User: How does a small helical protein hold a surface that is greasy in the middle but ringed with charge and polar groups? The target is UPF0102 protein CR982_06325, a bacterial protein, and the binder is an 86-residue minibinder.
Target sequence: MDSRALGNIGETKASKYLEAKGFIIVERNYHYSRFSEIDIIAKKGDTYVFVEVKSDFKGNFGDPLLWINNRKIRNISKAAFAYIHKKKINNYNFRFDVITITKVENDFKINHIENSFEPIL
Starting binder sequence: METLEEVYQKILSIIAETIKEEGGPEKASGPIIVKALKEYFSGKDDPLSKEVVEQLNRIESYPEEEQAIYLYVLQWMWKRRLEKAQ

Co-folded model of the target and the binder:
């Protein structure tokens, strides 16, 4: 199973997790440019949540936040604010979350890290 | 001597005034707005204004067609900084 298929499984699981938590999935796989993309855009109440999904099927150790470097945060920031501008949703609240999907035995563990990072230049 | 609120409000007002002077949002390019902000803040010697200039220099290093997006990021960063200080 290639990395694209594993990524799609992780994103689908993250989307179902968010829906079960009362989020509305607004859009998946939003692409502003080659490196500036958002895996899931969700909404709950007056807040849009830009979600990065990370699948760790090899069981790597370490803090999931160590996966998100400043270059990645800049690319996500650009995509999110391009989306906000295009959709004219400047009056909503925004935040950036990370969801990690880790395979444990024959199951998946989902970890939802709210307010994982702030946008940067 | 500038405060966080004064810097944030000045950023907003210069952007709004530049858009008006240029004839609307579609005519106020990112580079034009960056230039207007730099003209104001580069004339200041307080630490917050110098920080804005450094951020504007970084925005200016991006492709011209993307600079308006990074101006939204700039506005958000100062808004959040002000909110956290209150």
């Amino acid at each position: 199973m290639d990395s694209r298929a594993l990524g799609n499984i992780g994103e689908t699981k993250a989307s179902k997790y968010l829906e079960a938590k009362g989020f509305i999935i607004v859009e998946r796989n939003y692409h502003y440019s080659r490196f500036s993309e958002i895996d899931i855009i969700a909404k709950k109440g007056d807040t849009y949540v830009f979600v990065e999904v990370k699948s760790d099927f090899k069981g790597n150790f370490g803090d999931p936040l160590l996966w998100i470097n400043n270059r990645k945060i800049r690319n996500i920031s650009k995509a999110a604010f391009a989306y906000i501008h295009k959709k004219k949703i400047n009056n909503y609240n925004f935040r950036f979350d990370v969801i990690t999907i880790t395979k444990v035995e024959n199951d998946f563990k989902i970890n939802h890290i709210e307010n994982s990072f702030e946008p940067i230049l | 001597m500038e405060t966080l609120e004064e810097v944030y409000q000045k950023i907003l007002s210069i952007i709004a005034e530049t858009i008006k002077e240029e004839g609307g949002p579609e005519k106020a390019s990112g580079p034009i707005i960056v230039k207007a902000l730099k003209e104001y803040f580069s004339g200041k010697d307080d630490p917050l204004s110098k920080e804005v200039v450094e951020q504007l220099n970084r925005i200016e290093s991006y492709p011209e067609e993307e600079q308006a997006i990074y101006l939204y990021v700039l506005q958000w960063m100062w808004k959040r900084r002000l909110e956290k200080a209150q």

Expert: The binder has to fill the greasy part without stranding polar groups there, and pair its own charges with those at the rim. On the target, F81 and A82 lie on a helix beside S77, K78 and H85, F94 sits on a strand, and P119, I120 and L121 form the tail of the chain. The charges nearby are R74, K78 and E118. The binder covers this mainly with helix 4, helped by Q55, R58 and I59 on helix 3. Nothing here is measured in a lab: the structures and the verdicts on each swap are all computed by a structure prediction model.

User: Start with round one, Y72L, in the middle of binder helix 4. Is the variant worse at binding the target than the running best, which for now is the starting design?

Expert: No, it is predicted to be better, so L72 is carried forward. Binder Y72 lies against target F81 and H85 and hydrogen-bonds to H85. L72 keeps both neighbors but gives up the hydrogen bond. A likely reason is that a compact, wholly greasy side chain suits the contact with F81 better than a tyrosine with a polar hydroxyl.

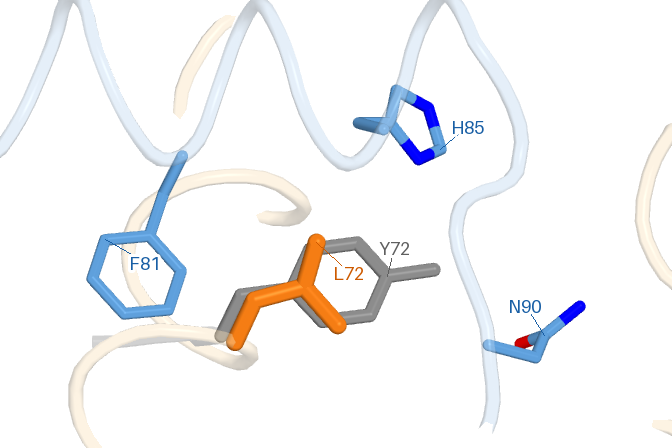
Close-up of Y72L on the binder, with the old side chain in gray, the new one in orange and target residues F81, H85 and N90 in blue. Dashes in these pictures mark polar contacts in a single prediction; the text goes by what most predictions agree on, which may be fewer bonds.

User: Round two is E66Y+R80E, both on helix 4. How does this pair alter the interaction between binder and target?

Expert: The interaction is predicted to be diminished, and the running best stays put. Binder E66 touches target Y32 and forms a salt bridge with K78; Y66 still touches both and reaches S33, but has no charge to offer K78. Binder R80 pairs with target E118, while E80 makes no steady contact. Losing two charge pairs probably explains the drop, though the round can't say which loss matters more.

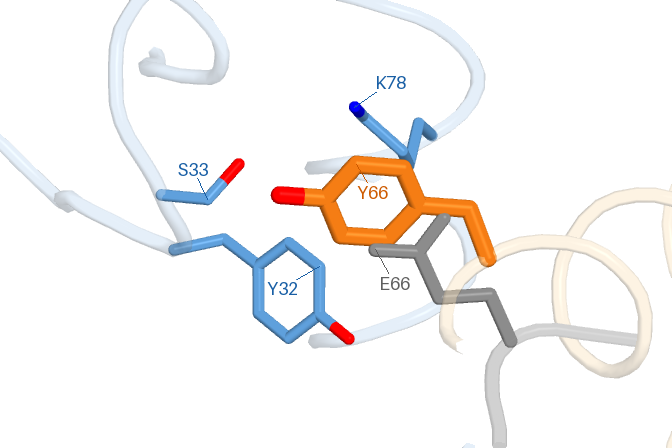
Close-up of E66Y on the binder, with target residues Y32, S33 and K78.

User: Round three is W76M+R81E, further along helix 4. Would it disrupt binding to the target?

Expert: Yes, binding is predicted to be badly disrupted, and neither swap is kept. Binder W76 lies against target F81, N93, F94 and P119; M76 holds all of these except N93. R81 has no steady contact before or after its charge is reversed. Perhaps a flexible methionine is a poor stand-in for a flat aromatic ring beside F81 and F94, but R81E may share the blame.

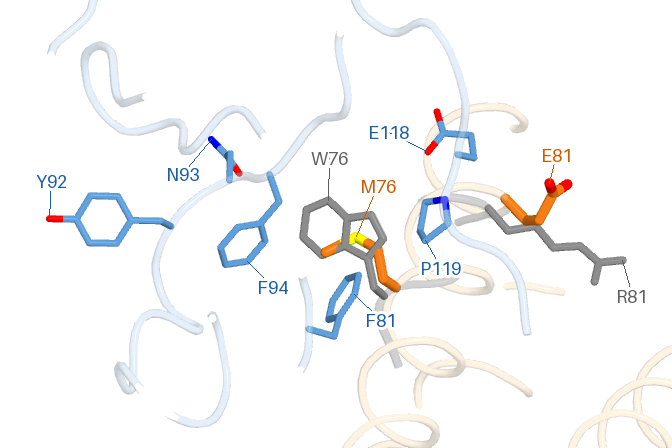
Close-up of W76M+R81E on the binder, with target residues F81, Y92, N93, F94, E118 and P119.

User: Round four is Q55N, on helix 3. Is this variant worse at binding than the running best?

Expert: No, it is predicted to be equivalent, so Q55 stays. Both Q55 and N55 rest against target L121. The swap shortens the side chain by one carbon and keeps the same amide, which probably changes too little to matter.

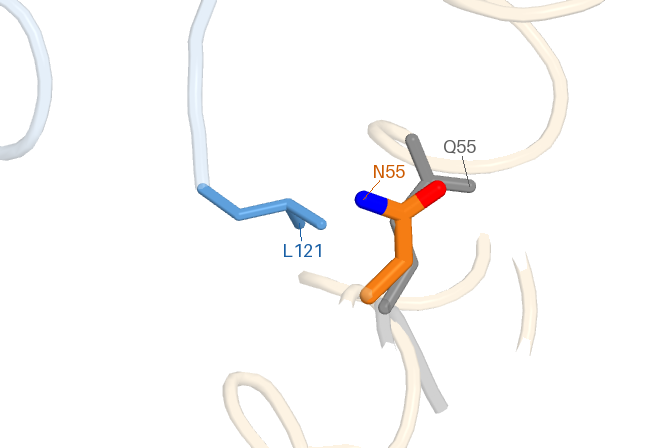
Close-up of Q55N on the binder, with target residue L121.

User: Round five changes four places at once: I59D+Y62F+V73N+K79L. I59 is on helix 3, Y62 in the loop after it, and V73 and K79 on helix 4. What does that do to the interaction?

Expert: It is predicted to be greatly diminished, and the running best is unchanged. In that design, binder I59 touches target L121, V73 touches F81 and L121, Y62 only grazes R74 and L121, and K79 has no steady contact. The variant isn't placed reliably on the target, so it has no new contacts to read. Putting a charge at 59 and an amide at 73, both against greasy target residues, is a plausible cause, but the four effects can't be separated.

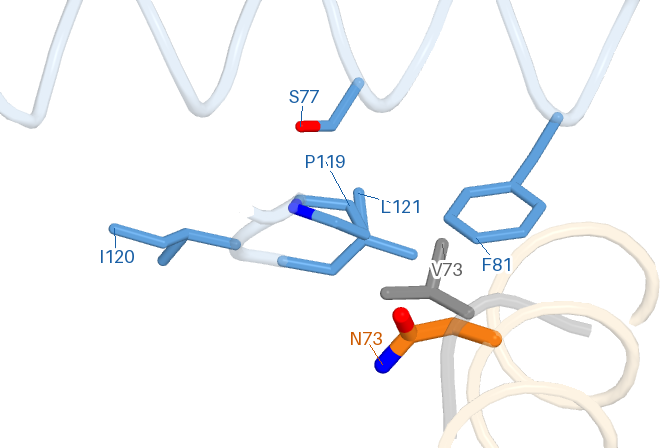
Close-up of V73N on the binder, with target residues S77, F81, P119, I120 and L121.

User: Round six is V73I+W76H, both on helix 4. Would this pair disrupt binding?

Expert: No, it is predicted to enhance binding, and both swaps join the running best. Binder V73 touches target F81 and L121; the larger I73 also reaches S77 and I120. H76 keeps W76's contacts with F81, F94 and P119 but loses N93. The extra greasy bulk at 73 may well help, and histidine at least keeps an aromatic ring at 76, but the gain belongs to the pair.

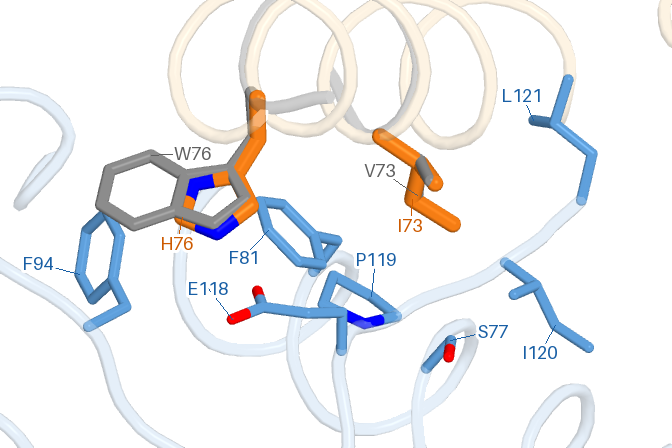
Close-up of V73I+W76H on the binder, with target residues S77, F81, F94, E118, P119, I120 and L121.

User: Round seven is M77I+K84R, again on helix 4. Is it worse than the running best?

Expert: No, it is predicted to be equivalent, and neither swap is adopted. Binder M77 touches target I120 and L121, and I77 keeps only L121. K84 and R84 both form a salt bridge with E118. Greasy replaces greasy and positive replaces positive, which probably explains the small effect.

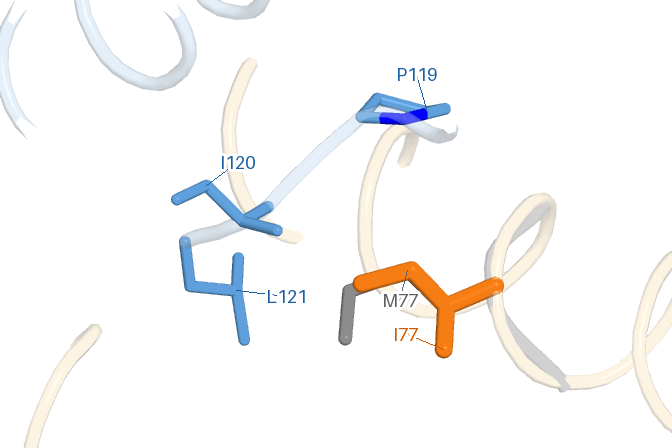
Close-up of M77I on the binder, with target residues P119, I120 and L121.

User: Round eight is R80H, near the end of helix 4. How does it alter the interaction?

Expert: The interaction is predicted to be diminished, so R80 stays. Binder R80 both touches target E118 and forms a salt bridge with it; H80 only touches it. The neighboring K84 loses its own salt bridge to E118 as well. Weaker charge pairing at this acidic residue is the likely reason.

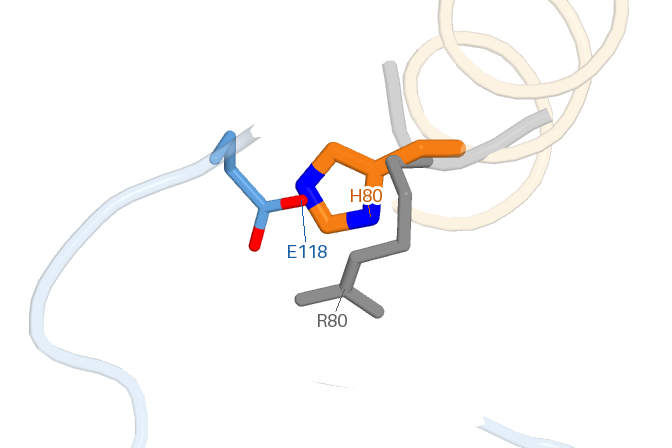
Close-up of R80H on the binder, with target residue E118.

User: Round nine is Q55M+I69V+I73L+M77L, one swap on helix 3 and three on helix 4, all to greasy residues. Would it disrupt binding?

Expert: Yes, binding is predicted to be weakened, and none of the four is kept. M55 still touches target L121. V69 loses Y32, though it keeps F81 and A82 and gains H85. L73 gives up S77 and I120 for P119, and L77 swaps I120 and L121 for P119. Binder E66 also loses its contact with Y32. The new shapes seem to fit the surface less well, but no single swap can be blamed.

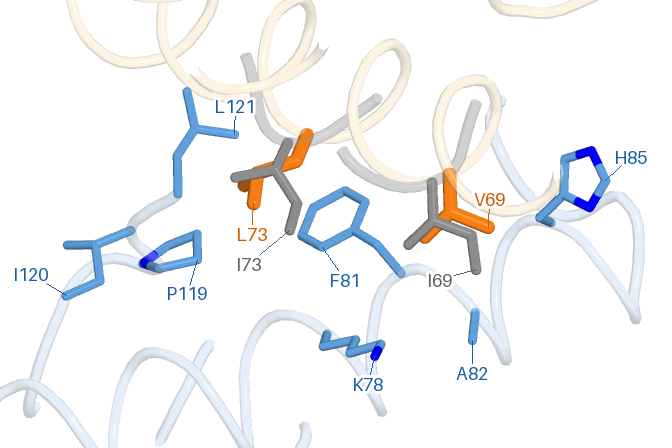
Close-up of I69V+I73L on the binder, with target residues K78, F81, A82, H85, P119, I120 and L121.

User: Round ten is Y70W on helix 4. Is it worse than the running best?

Expert: No, it is predicted to be equivalent, so Y70 remains. Binder Y70 touches target K78 and L121, and W70 adds R74. Meanwhile binder E66 loses a hydrogen bond to Y32. The larger ring's extra contact may simply be offset by that loss.

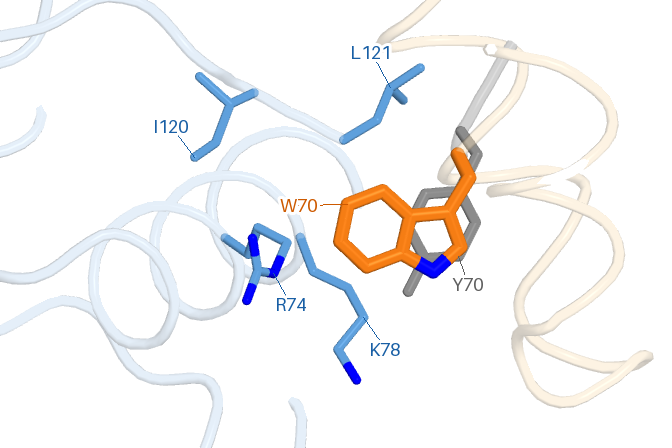
Close-up of Y70W on the binder, with target residues R74, K78, I120 and L121.

User: Round eleven is I69F+I73E, one turn apart on helix 4. What happens to the interaction?

Expert: It is predicted to be greatly diminished, and both isoleucines stay. Binder I69 touches target Y32, F81 and A82, while I73 touches S77, F81, I120 and L121. The variant has no dependable placement, so its contacts are unknown. A negative charge at 73, facing mostly greasy residues, is the likelier culprit, though the bulkier F69 could contribute.

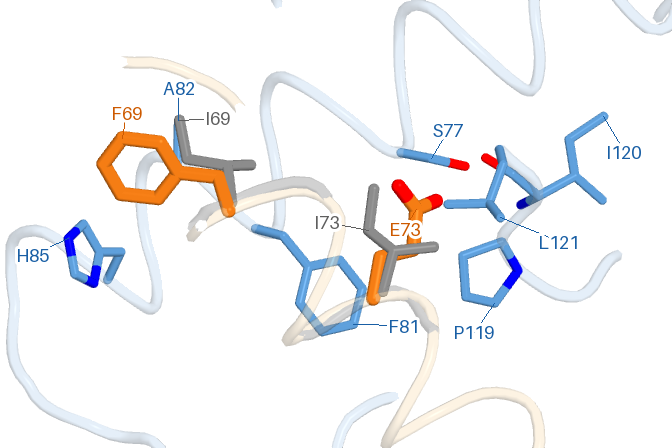
Close-up of I69F+I73E, laid onto the earlier design's pose, with target residues S77, F81, A82, H85, P119, I120 and L121.

User: Round twelve is M1G+E5K+E83Q+K84R: the first two are at the start of the binder, the others near the end of helix 4. Would it disrupt binding?

Expert: No, it is predicted to enhance binding, and all four swaps are carried forward. Residues 1 and 5 touch nothing on the target before or after. Q83 gains a faint brush with N93, and R84 keeps K84's salt bridge with E118. These contacts don't really explain the gain, and it can't be assigned to any one swap.

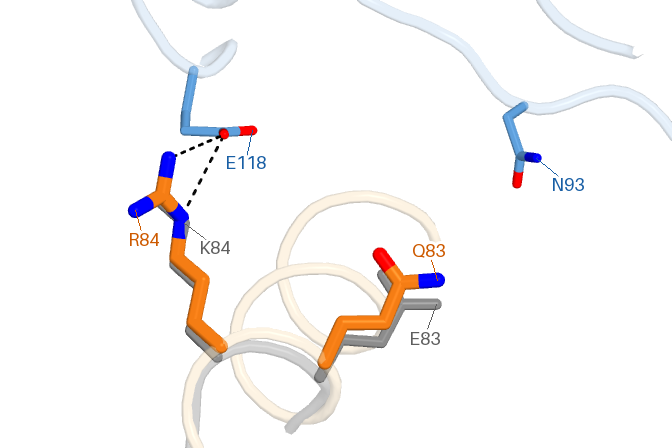
Close-up of E83Q+K84R on the binder, with target residues N93 and E118.

User: Round thirteen is L72I, which returns to a position from round one. Is it worse than the running best?

Expert: Yes, it is predicted to be much worse, so L72 stays. Both L72 and I72 touch target F81 and H85, and the two side chains have the same atoms in a different branching. Elsewhere, binder R80 loses touch with E118, while Y62 and I69 gain contacts with L121 and K78. Shape may matter here, but the contacts don't account for so large a drop.

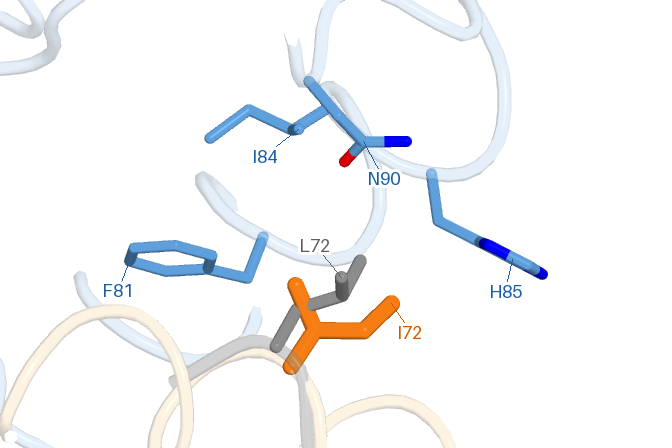
Close-up of L72I on the binder, with target residues F81, I84, H85 and N90.

User: Round fourteen is L72K+I73N, side by side on helix 4. How does the interaction change?

Expert: It is predicted to be greatly diminished, and the running best holds. Binder L72 touches target F81 and H85, and I73 touches S77, F81 and L121. The variant can't be placed with any confidence. Trading two greasy side chains for a charge and an amide beside F81 probably costs the binder its central grip, with the shares unknown.

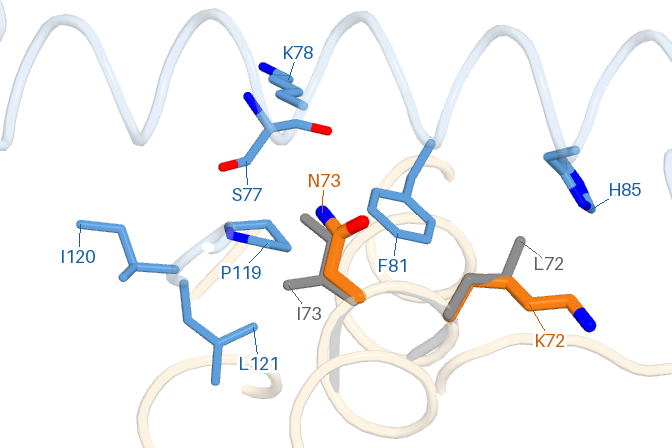
Close-up of L72K+I73N, laid onto the earlier design's pose, with target residues S77, K78, F81, H85, P119, I120 and L121.

User: Round fifteen is A68L+K79I, both on helix 4. Would it disrupt binding?

Expert: Yes, binding is predicted to be weakened, and neither swap is kept. Binder A68 only grazes target H85, and the larger L68 does no more. K79 brushes Y92 and N93, which I79 loses. Binder L72 also loses F81. Added bulk that earns no contact may be disturbing its neighbors, but the two swaps can't be told apart.

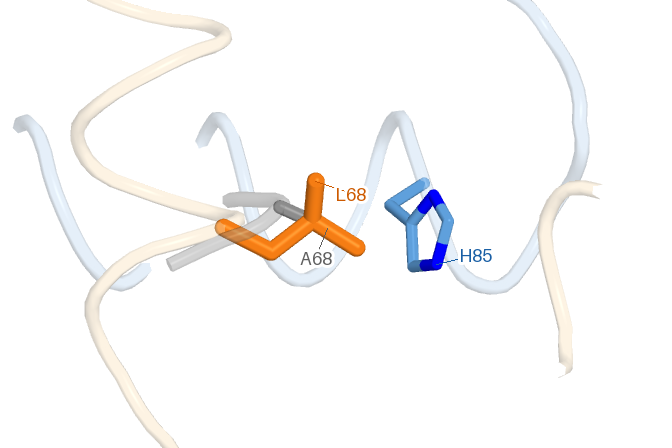
Close-up of A68L on the binder, with target residue H85.

User: Round sixteen is Y70E, at the position tried in round ten. Is it worse than the running best?

Expert: No, it is predicted to be equivalent, so Y70 stays. Y70's contacts with target K78 and L121 give way to a salt bridge between E70 and R74. Binder Y62 also gains contact with R74. One kind of contact seems to replace another at little net cost.

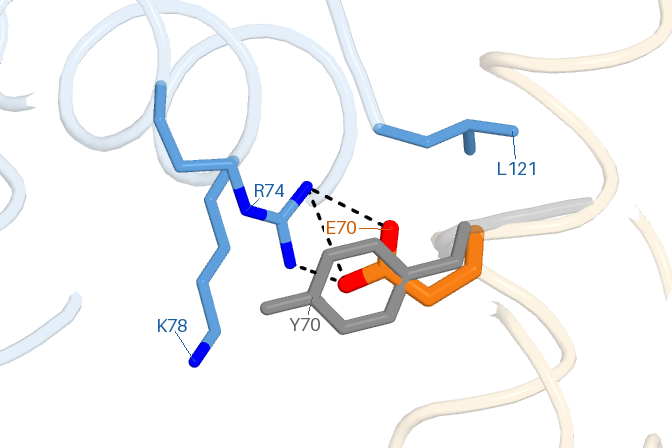
Close-up of Y70E on the binder, with target residues R74, K78 and L121.

User: That is the last round. Where does the binder end up?

Expert: The overall best is the round-twelve design, carrying M1G, E5K, Y72L, V73I, W76H, E83Q and K84R. It is predicted to bind far better than the start.
Final binder sequence: GETLKEVYQKILSIIAETIKEEGGPEKASGPIIVKALKEYFSGKDDPLSKEVVEQLNRIESYPEEEQAIYLLILQHMWKRRLQRAQ

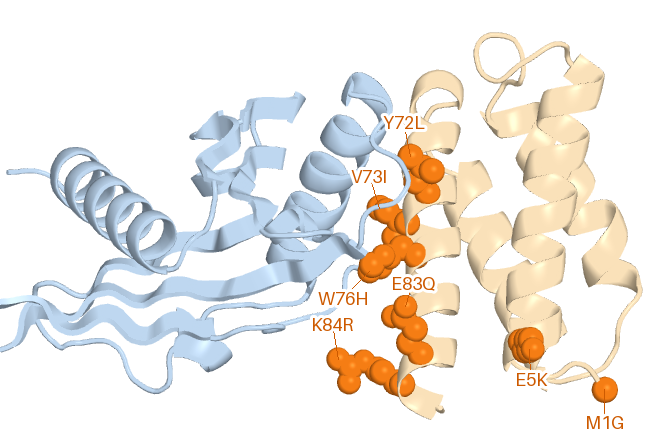
The whole final complex, with the target in pale blue, the binder in pale orange and the side chains that differ from the start as orange spheres.

User: So what does this target want from a binder?

Expert: The predictions favor a greasy stripe along helix 4, facing target F81 and the tail from P119 to L121. Position 72 is the clearest case: leucine beats tyrosine, and isoleucine does much worse. Position 73 favors isoleucine; asparagine and glutamate there appear only in variants that fail badly, always beside other swaps. I69 is best left alone, since valine and phenylalanine both come up in losing combinations. At 76, an aromatic ring looks safer than methionine, with the same caution.

Around that stripe, charges should match. R80 should stay arginine to face target E118, and position 84 works with either lysine or arginine. E66 pairs with K78, and replacing it goes badly in the one combination tried. Positions 55 and 70 are forgiving: asparagine at 55, and tryptophan or glutamate at 70, change little.

What to avoid is charge or amide groups against F81 and the tail, lost positive charge near E118, and probably extra bulk that finds no partner.